Designing a nanobody against bacterial 4-hydroxybenzoyl-CoA thioesterase

The most distinctive residue of this site on 4-hydroxybenzoyl-CoA thioesterase was an aspartate, the second of an adjacent pair in a helix, where the nanobody's CDR2 and CDR3 loops converged. All structures and binding outcomes described here were predicted by computation, and none was measured in an assay.

Target sequence: MTRPAYVHRHRVPFEETNLTGNVYFAHYVRWQGHCRESFLAEHAPQTVAALDDGLALVTVACGMEYLRECRALDDIDIHMSLRHVAGSRVTMDFAYWRAAPGPRELVARGHQTIACMRRDGDRMEPEPVPLELRAALEPYQPVAAVR

Starting nanobody: EVQLVESGGGLVQPGGSLRLSCAASGRTDSIYYMAWFRQAPGQEREFVAGIRWDRGITLYADSVRGRFTNSRDNSKNTLYLQMNSLRAEDTAVYYCAANTSSRGYRYSRPEYQDYWGQGTLVTVSS

Backbone model:
């Protein structure tokens, strides 16, 4: 059974590799950001519009586990799944699959927690996850073993 | 320093359509956000739709999303509100508003608006 996920494809450009030819570790975190942004643009456009009305999606934590190296021109399918929503916070899990070249292979795992905040004048306060964003993420939550 | 003039209001049957215009003049290069608000009798002004002037991304109130479309004409400094599938509860005076702050104030809130138009009446009645 495939875990439900939003899939973002990234082809590794030359500039993302280091002296040894593999992807510098920090780029995997940037790819989480790209995946999140693509998801928002496609599935939560009113949430994106709200960024101009004081909404902030603040990254409060992120992490990576590196399993295999990636190289220039690798095609990486980045699977973003919802771990949970708790009040103003969203935690997403990431699985990084090298789809090409060679056999499909898991190369990294990651996670990211964001907090929904709202600016109102000089104040910045936590705000519940926007209903649009919550609804957009719901299909990507893994089904629990017991319902 | 900024003048806003609404037009296009009128009487329309339920299910009908209207297109409102808001022409901006004066120091229009100072506008960061423009928005539509509406006010029904006995009610406070209610946010309808707003747009960041340089990007064209619109935020809509839930009550109008899918029925109303915000758009702009950069060459004429004009904001349009296409209102489709009108309902009796859409009856209100519609106001154009502008915010000239670059600091990301809440343009969906009336108290953050720097300039207001005179309003144009939309009546939805059979």
């Amino acid at each position: 059974m495939t875990r439900p996920a939003y899939v973002h494809r990234h082809r590794v450009p030359f500039e993302e590799t280091n002296l040894t030819g593999n992807v510098y570790f920090a780029h995997y975190v940037r790819w989480q950001g790209h995946c999140r942004e693509s998801f928002l643009a496609e599935h939560a456009p009113q949430t994106v519009a709200a960024l101009d009305d004081g909404l902030a999606l603040v990254t409060v934590a992120c992490g990576m586990e590196y399993l295999r190296e990636c190289r220039a021109l690798d095609d990486i399918d980045i699977h973003m799944s919802l771990r949970h929503v708790a009040g103003s916070r969203v935690t997403m899990d990431f699985a990084y699959w090298r789809a090409a070249p060679g056999p499909r292979e898991l190369v990294a795992r990651g996670h990211q927690t964001i907090a929904c905040m709202r600016r109102d004048g000089d104040r910045m306060e936590p705000e519940p996850v926007p209903l649009e964003l919550r609804a957009a993420l719901e299909p990507y939550q893994p089904v629990a073993a017991v319902r | 320093e900024v003048q806003l003039v609404e037009s296009g209001g009128g009487l329309v049957q339920p299910g009908g359509s209207l297109r409102l215009s808001c022409a901006a003049s004066g120091r229009t290069d100072s506008i960061y956000y423009m928005a539509w608000f509406r006010q029904a009798p006995g009610q406070e002004r209610e946010f309808v739709a707003g747009i960041r002037w340089d990007r064209g991304i619109t935020l809509y109130a839930d009550s109008v999303r899918g029925r109303f479309t915000n758009s702009r004409d950069n060459s004429k400094n004009t904001l349009y509100l296409q209102m489709n599938s009108l309902r009796a509860e859409d009856t209100a005076v519609y106001y154009c508003a502008a915010n000239t702050s670059s600091r990301g104030y809440r343009y969906s809130r009336p108290e953050y608006q720097d300039y207001w138009g005179q309003g144009t009446l939309v009546t939805v009645s059979s």

With residues numbered sequentially along each chain, rather than by an antibody scheme, that aspartate was D53. The target's helical patch also included Q46, A49, A50 and D52, and nearby a strand carrying R118, R119 and D120 led into a loop at G121. The binder's CDR2 lay along the helical patch, while CDR3 reached from the aspartate pair to the strand. Each step changed the best design so far, called the template.

1. The change Y107N replaced a CDR3 tyrosine that rested against target D52 and D53 and hydrogen-bonded to D53 through its backbone. The predicted effect on binding, judged against the template, was a large reduction. The variant could not be placed reliably on the target, so its contacts were unknown. A short polar amide probably could not cover the surface that the ring had covered. The template was kept.

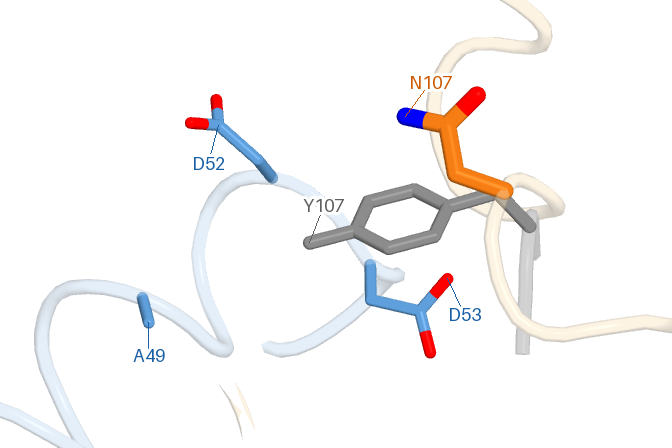
Y107N near target A49, D52 and D53, with the old side chain in gray, the new one in orange and target residues in blue. Dashes in these pictures mark polar contacts in a single prediction; the discussion ignores those that don't recur across predictions.

2. Y33H altered a CDR1 tyrosine that only grazed target D52. The variant showed better predicted binding and became the template. The histidine made no persistent contact with the target in this model, so the contacts did not explain the gain.

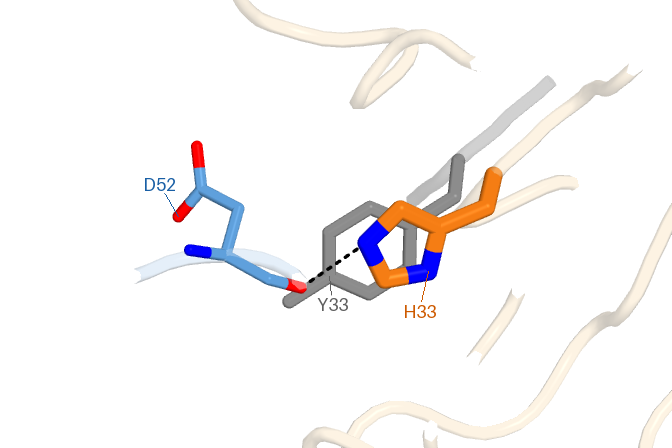
Y33H beside target D52.

3. L59Y replaced the CDR2 leucine that lay against target A49, A50 and D53. With this change on the binder, computed affinity fell far below that of the template, which was retained. No dependable binding arrangement emerged. Alanines on a helix offer a shallow nonpolar surface that allows close approach, and tyrosine may have been too bulky for the space above it.

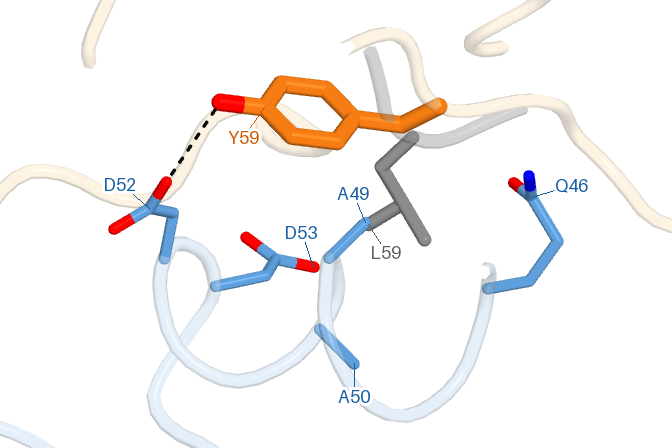
L59Y with target Q46, A49, A50, D52 and D53.

4. L59S put serine in place of the same leucine, over target A49, A50 and D53. This weakened predicted affinity and was not carried forward. Serine only brushed Q46 and A49. Elsewhere, binder R55 lost a salt bridge to D52, and binder R52 and R65 lost close contact with D52 and Q46, respectively. New hydrogen bonds, from binder Y32 to D52 and from binder R106 to the R119 backbone, apparently did not make up for the missing nonpolar contact.

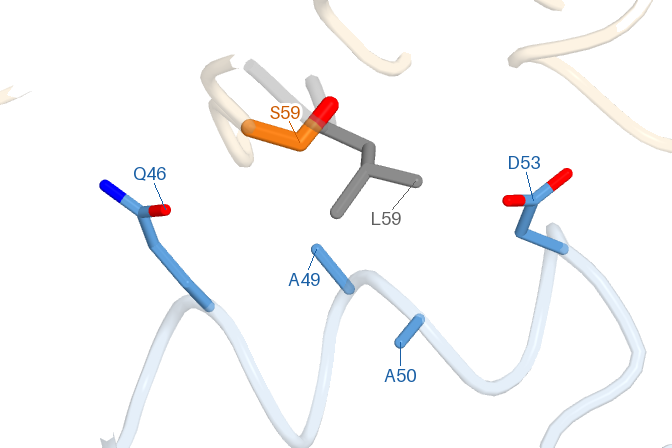
L59S with target Q46, A49, A50 and D53.

5. L59Q+Y112F changed that leucine on the alanine patch together with a CDR3 tyrosine that hydrogen-bonded to target D120 and the backbone of G121. With both changes in place, the binder was expected to bind far more loosely, and the template stood. The complex was too uncertain to interpret. Glutamine brought polarity to a nonpolar patch and phenylalanine lacked the hydrogen-bonding hydroxyl, so either could have contributed.

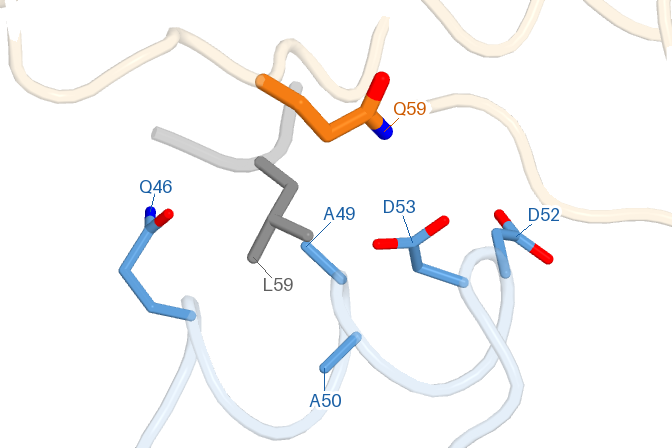
L59Q with target Q46, A49, A50, D52 and D53.

6. R106I replaced a CDR3 arginine that lay against target D53, R118 and D120, close to the like charge of R118. The modelled effect on binding was a large reduction, leaving the template unchanged. No trustworthy placement was found. A long, positively charged side chain plausibly suited the space between the two aspartates despite R118, whereas isoleucine offered neither reach nor charge.

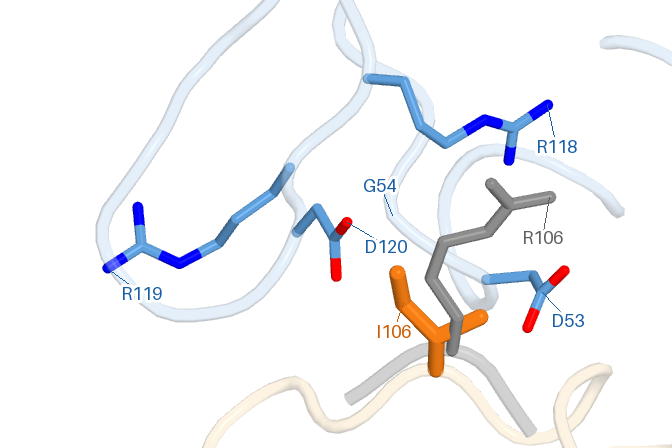
R106I among target D53, G54, R118, R119 and D120.

7. G104D+Y107H changed a CDR3 glycine that lightly touched target R119 and the tyrosine lying over D52 and D53. The variant showed much poorer predicted binding and was set aside. Its position on the target was unresolved. Aspartate might have restricted the loop or been repelled by the acidic site, and histidine offered a smaller, more polar ring, but the two effects could not be separated.

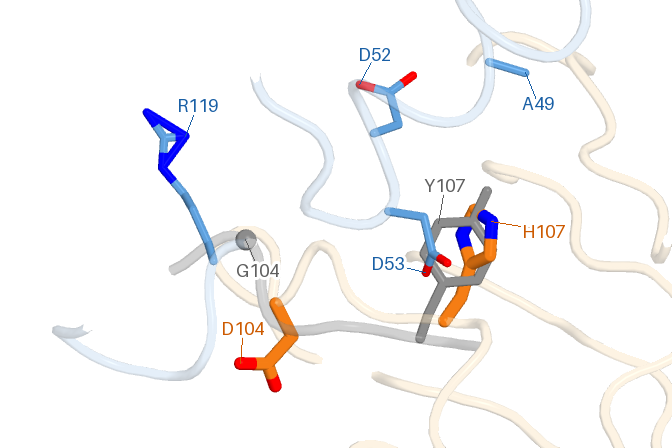
G104D+Y107H with target A49, D52, D53 and R119.

8. Y107S exchanged the ring lying over target D52 and D53 for serine. Computed affinity decreased sharply relative to the template, which stayed in place. There was no reliable bound model to inspect. Taken with Y107N, the result suggested that a small polar side chain was insufficient here, even though serine could in principle make the same backbone hydrogen bond.

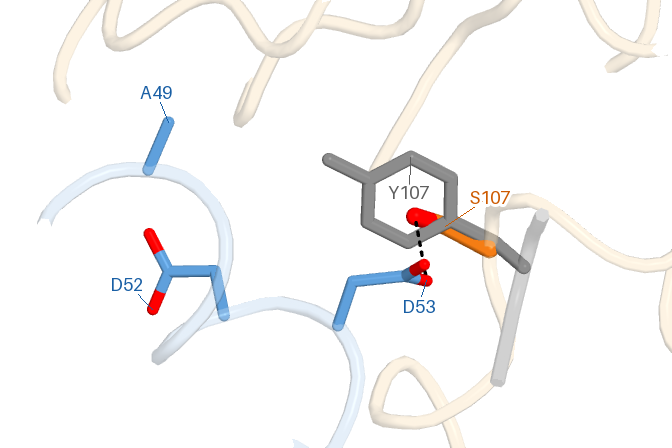
Y107S near target A49, D52 and D53.

9. R103D reversed the charge of a CDR3 arginine that formed a salt bridge with target D122. This left predicted affinity about as it was, and the template kept its arginine. The aspartate had no lasting contact with the target. The bridge therefore seemed to contribute little, as often happens when water competes for charges at the edge of an interface.

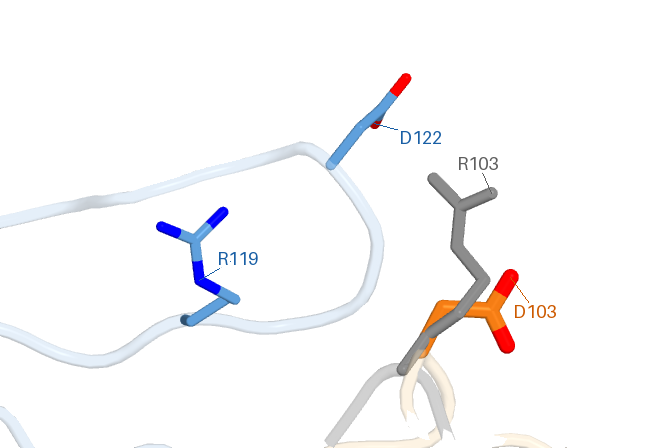
R103D near target R119 and D122.

10. Y107F removed only the hydroxyl from the tyrosine against target D52 and D53. Once this change was made, the binder was predicted to bind more tightly, and the variant became the template. Phenylalanine preserved the contact with both aspartates and the backbone hydrogen bond to D53. The ring thus appeared to be the useful part of the side chain. The unchanged contacts did not explain the gain, although shedding the hydroxyl may have lowered the cost of displacing water.

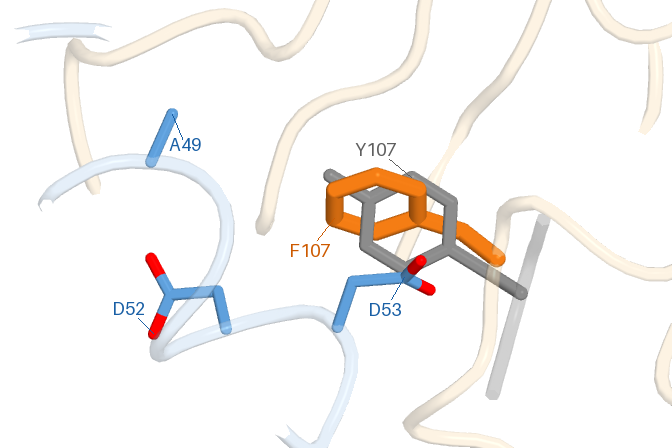
Y107F near target A49, D52 and D53.

11. R106T+R109L replaced two CDR3 arginines. In the current template, R106 formed salt bridges with target D53 and D120 and hydrogen-bonded to the D53 backbone, while R109 also paired with D120. The predicted effect on binding was a large reduction, so neither change was kept. The variant found no convincing position on the target. Losing positive charge opposite the aspartates was a likely cause, though the share due to each change was unknown.

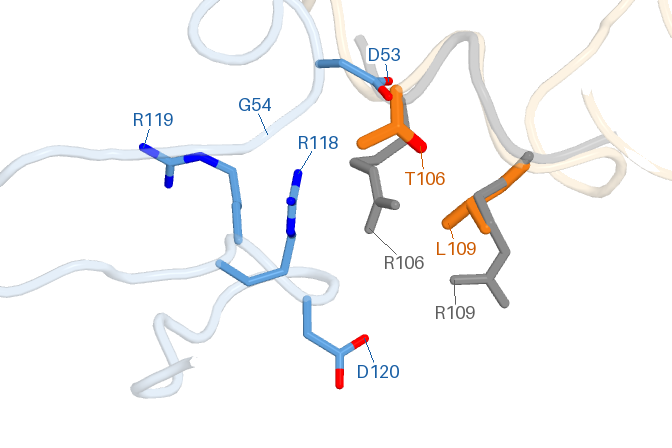
R106T+R109L among target D53, G54, R118, R119 and D120.

12. I57F+Y112N changed a CDR2 isoleucine resting on target A49 and the CDR3 tyrosine that hydrogen-bonded to D120 and G121 and leaned on the glycine. The variant showed poorer computed binding and was dropped. Phenylalanine spread across target P45, V48 and A49, but asparagine made no stable contact, and the bridge from binder R103 to D122 disappeared. The loss at position 112 may have outweighed the broader contact at 57, although neither change was tested alone.

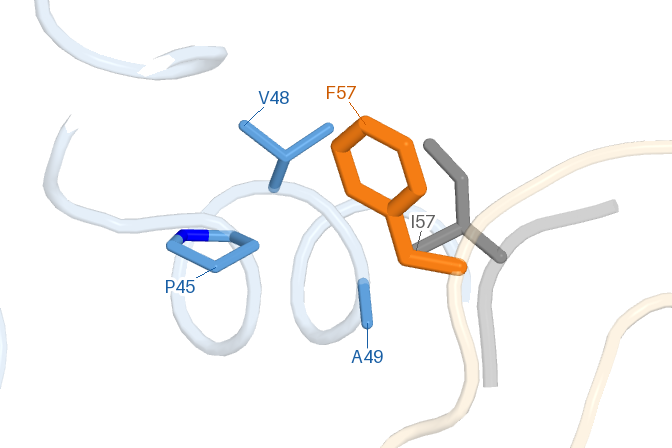
I57F with target P45, V48 and A49.

13. R55T replaced a CDR2 arginine that formed a salt bridge with target D52. Predicted affinity decreased greatly relative to the template, which was retained. Threonine did not engage the target steadily. Binder H33 also lost a hydrogen bond that it had by then formed with the D52 backbone, binder R52 lost its close fit against D52, and binder R103 lost its bridge to D122. R55 may therefore have helped hold the wider network around D52 in place.

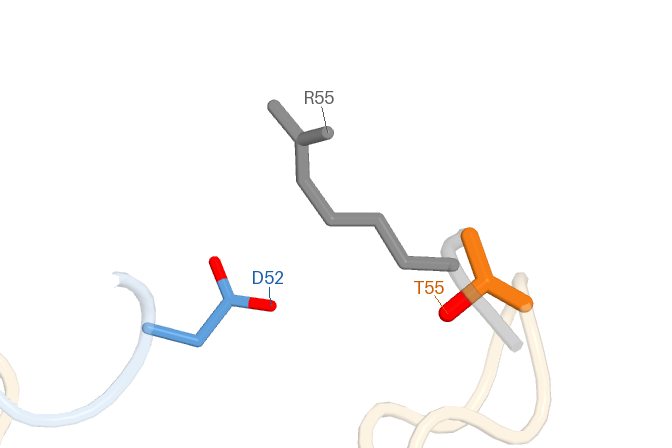
R55T beside target D52.

14. R106K substituted lysine for the arginine that bridged target D53 and D120, lay against R118 and hydrogen-bonded to the D53 backbone. This greatly weakened modelled affinity, and the template stood. Lysine kept only the salt bridge to D120. The binder shifted, losing the bonds from its Y112 to D120 and from its R103 to D122. Charge alone seemed insufficient, probably because arginine's flat guanidinium group can engage several partners in a way that lysine's amine cannot.

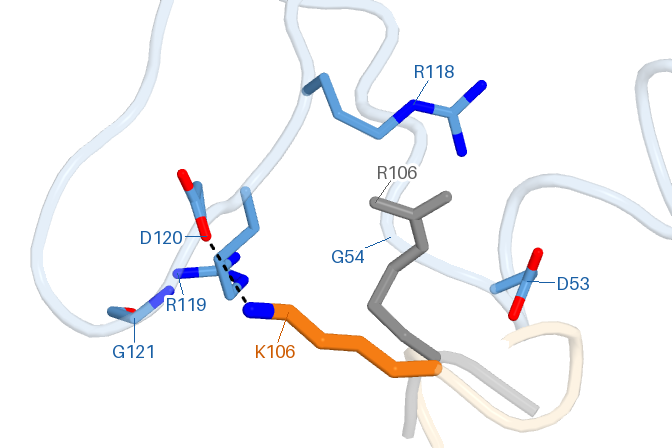
R106K among target D53, G54, R118, R119, D120 and G121.

15. R106K+F107Y combined the same lysine, at the position between target D53 and D120, with a return to tyrosine over D52 and D53. With this pair in place, the binder was expected to bind much more loosely than the template, and the pair was discarded. No reliable complex was obtained. Tyrosine evidently did not rescue the lysine, which had been enough for a large loss by itself.

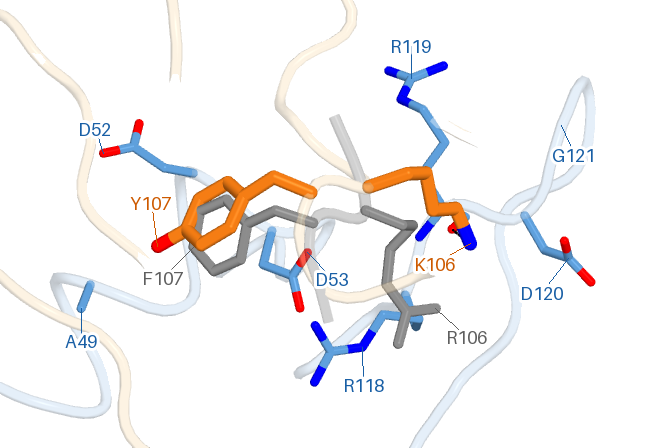
R106K+F107Y with target A49, D52, D53 and R118 through G121.

16. Y105G+Y112W changed two CDR3 tyrosines. The first only skimmed target G121, while the second rested on G121 and hydrogen-bonded to its backbone and to D120. The predicted effect on binding was an improvement, and the variant became the template. Glycine made no regular target contact. Tryptophan still bonded to D120 and lay against G121, but lacked the bond to its backbone. The broader ring may have fitted better, or glycine may have relaxed the loop, and neither change could be credited alone.

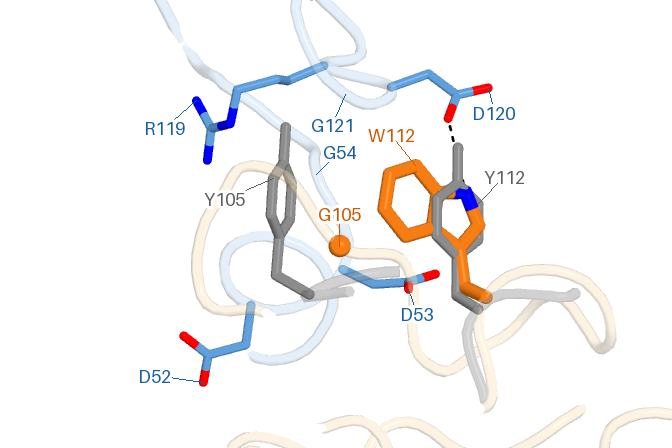
Y105G+Y112W with target D52, D53, G54, R119, D120 and G121.

17. H33K replaced the CDR1 histidine that hydrogen-bonded to the backbone of target D52. The variant showed essentially unchanged predicted binding, so the template kept histidine. Lysine made the same bond, which suggested that either donor served and that the added charge brought little.

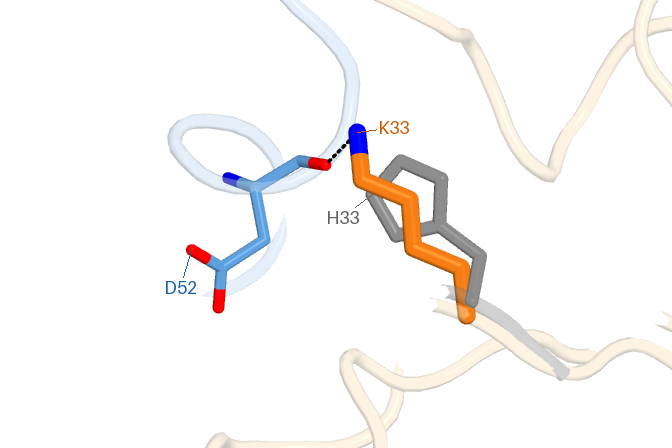
H33K beside target D52.

18. Q113N shortened a CDR3 glutamine that had no sustained contact with the target. Computed affinity roughly matched that of the template, which was kept. Asparagine likewise stayed unengaged. A hydrogen bond between the backbones of binder G104 and target G121 disappeared, apparently at little cost.

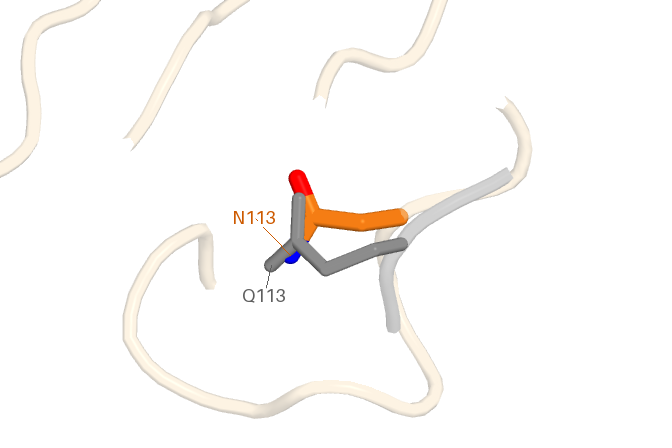
Q113N, with no target residue close enough to be drawn.

The best design came from step 16 and carried Y33H+Y105G+Y107F+Y112W. It was predicted to bind far better than the starting nanobody, with moderate confidence in the modelled interface.

Final nanobody: EVQLVESGGGLVQPGGSLRLSCAASGRTDSIYHMAWFRQAPGQEREFVAGIRWDRGITLYADSVRGRFTNSRDNSKNTLYLQMNSLRAEDTAVYYCAANTSSRGGRFSRPEWQDYWGQGTLVTVSS

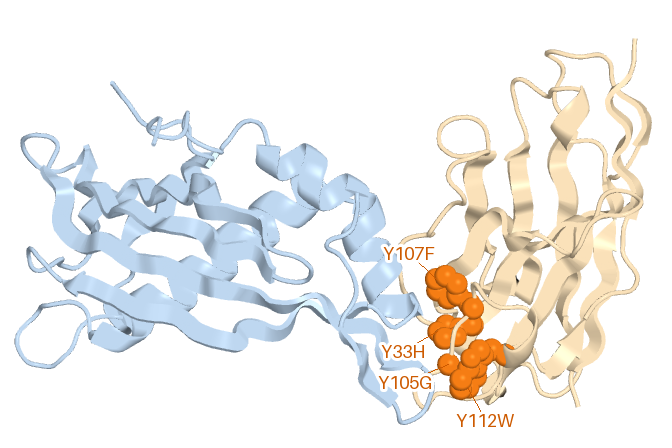
The whole final complex, with the target in pale blue, the binder in pale orange and the side chains that differ from the start as orange spheres.

Overall, the predictions favored a binder that surrounded target D52 and D53 with positive charge, hydrogen bonds and close-fitting nonpolar groups. In CDR3, this meant arginine at 106 and an aromatic ring at 107, preferably phenylalanine, with the unchanged S108 bonding to D53. At 112, the favored designs had an aromatic hydrogen-bond donor facing target D120 and G121, and the best paired tryptophan there with glycine at 105.

In CDR2, the predictions favored leucine at 59 over the target's alanines, and arginine at 55, even though its salt bridge was not among the final contacts. Binder R52 paired with D52, I57 covered V48 and A49, and histidine or lysine at 33 in CDR1 reached the D52 backbone. The backbones of binder T58 and Y60 bonded to Q46, and framework R65 paired with target E132, but these positions were never varied.

The changes to avoid were small polar residues at 107, tyrosine or serine at 59, threonine at 55, and every replacement tried at 106, including lysine. Positions 103 and 113 tolerated their changes with no clear predicted gain or loss.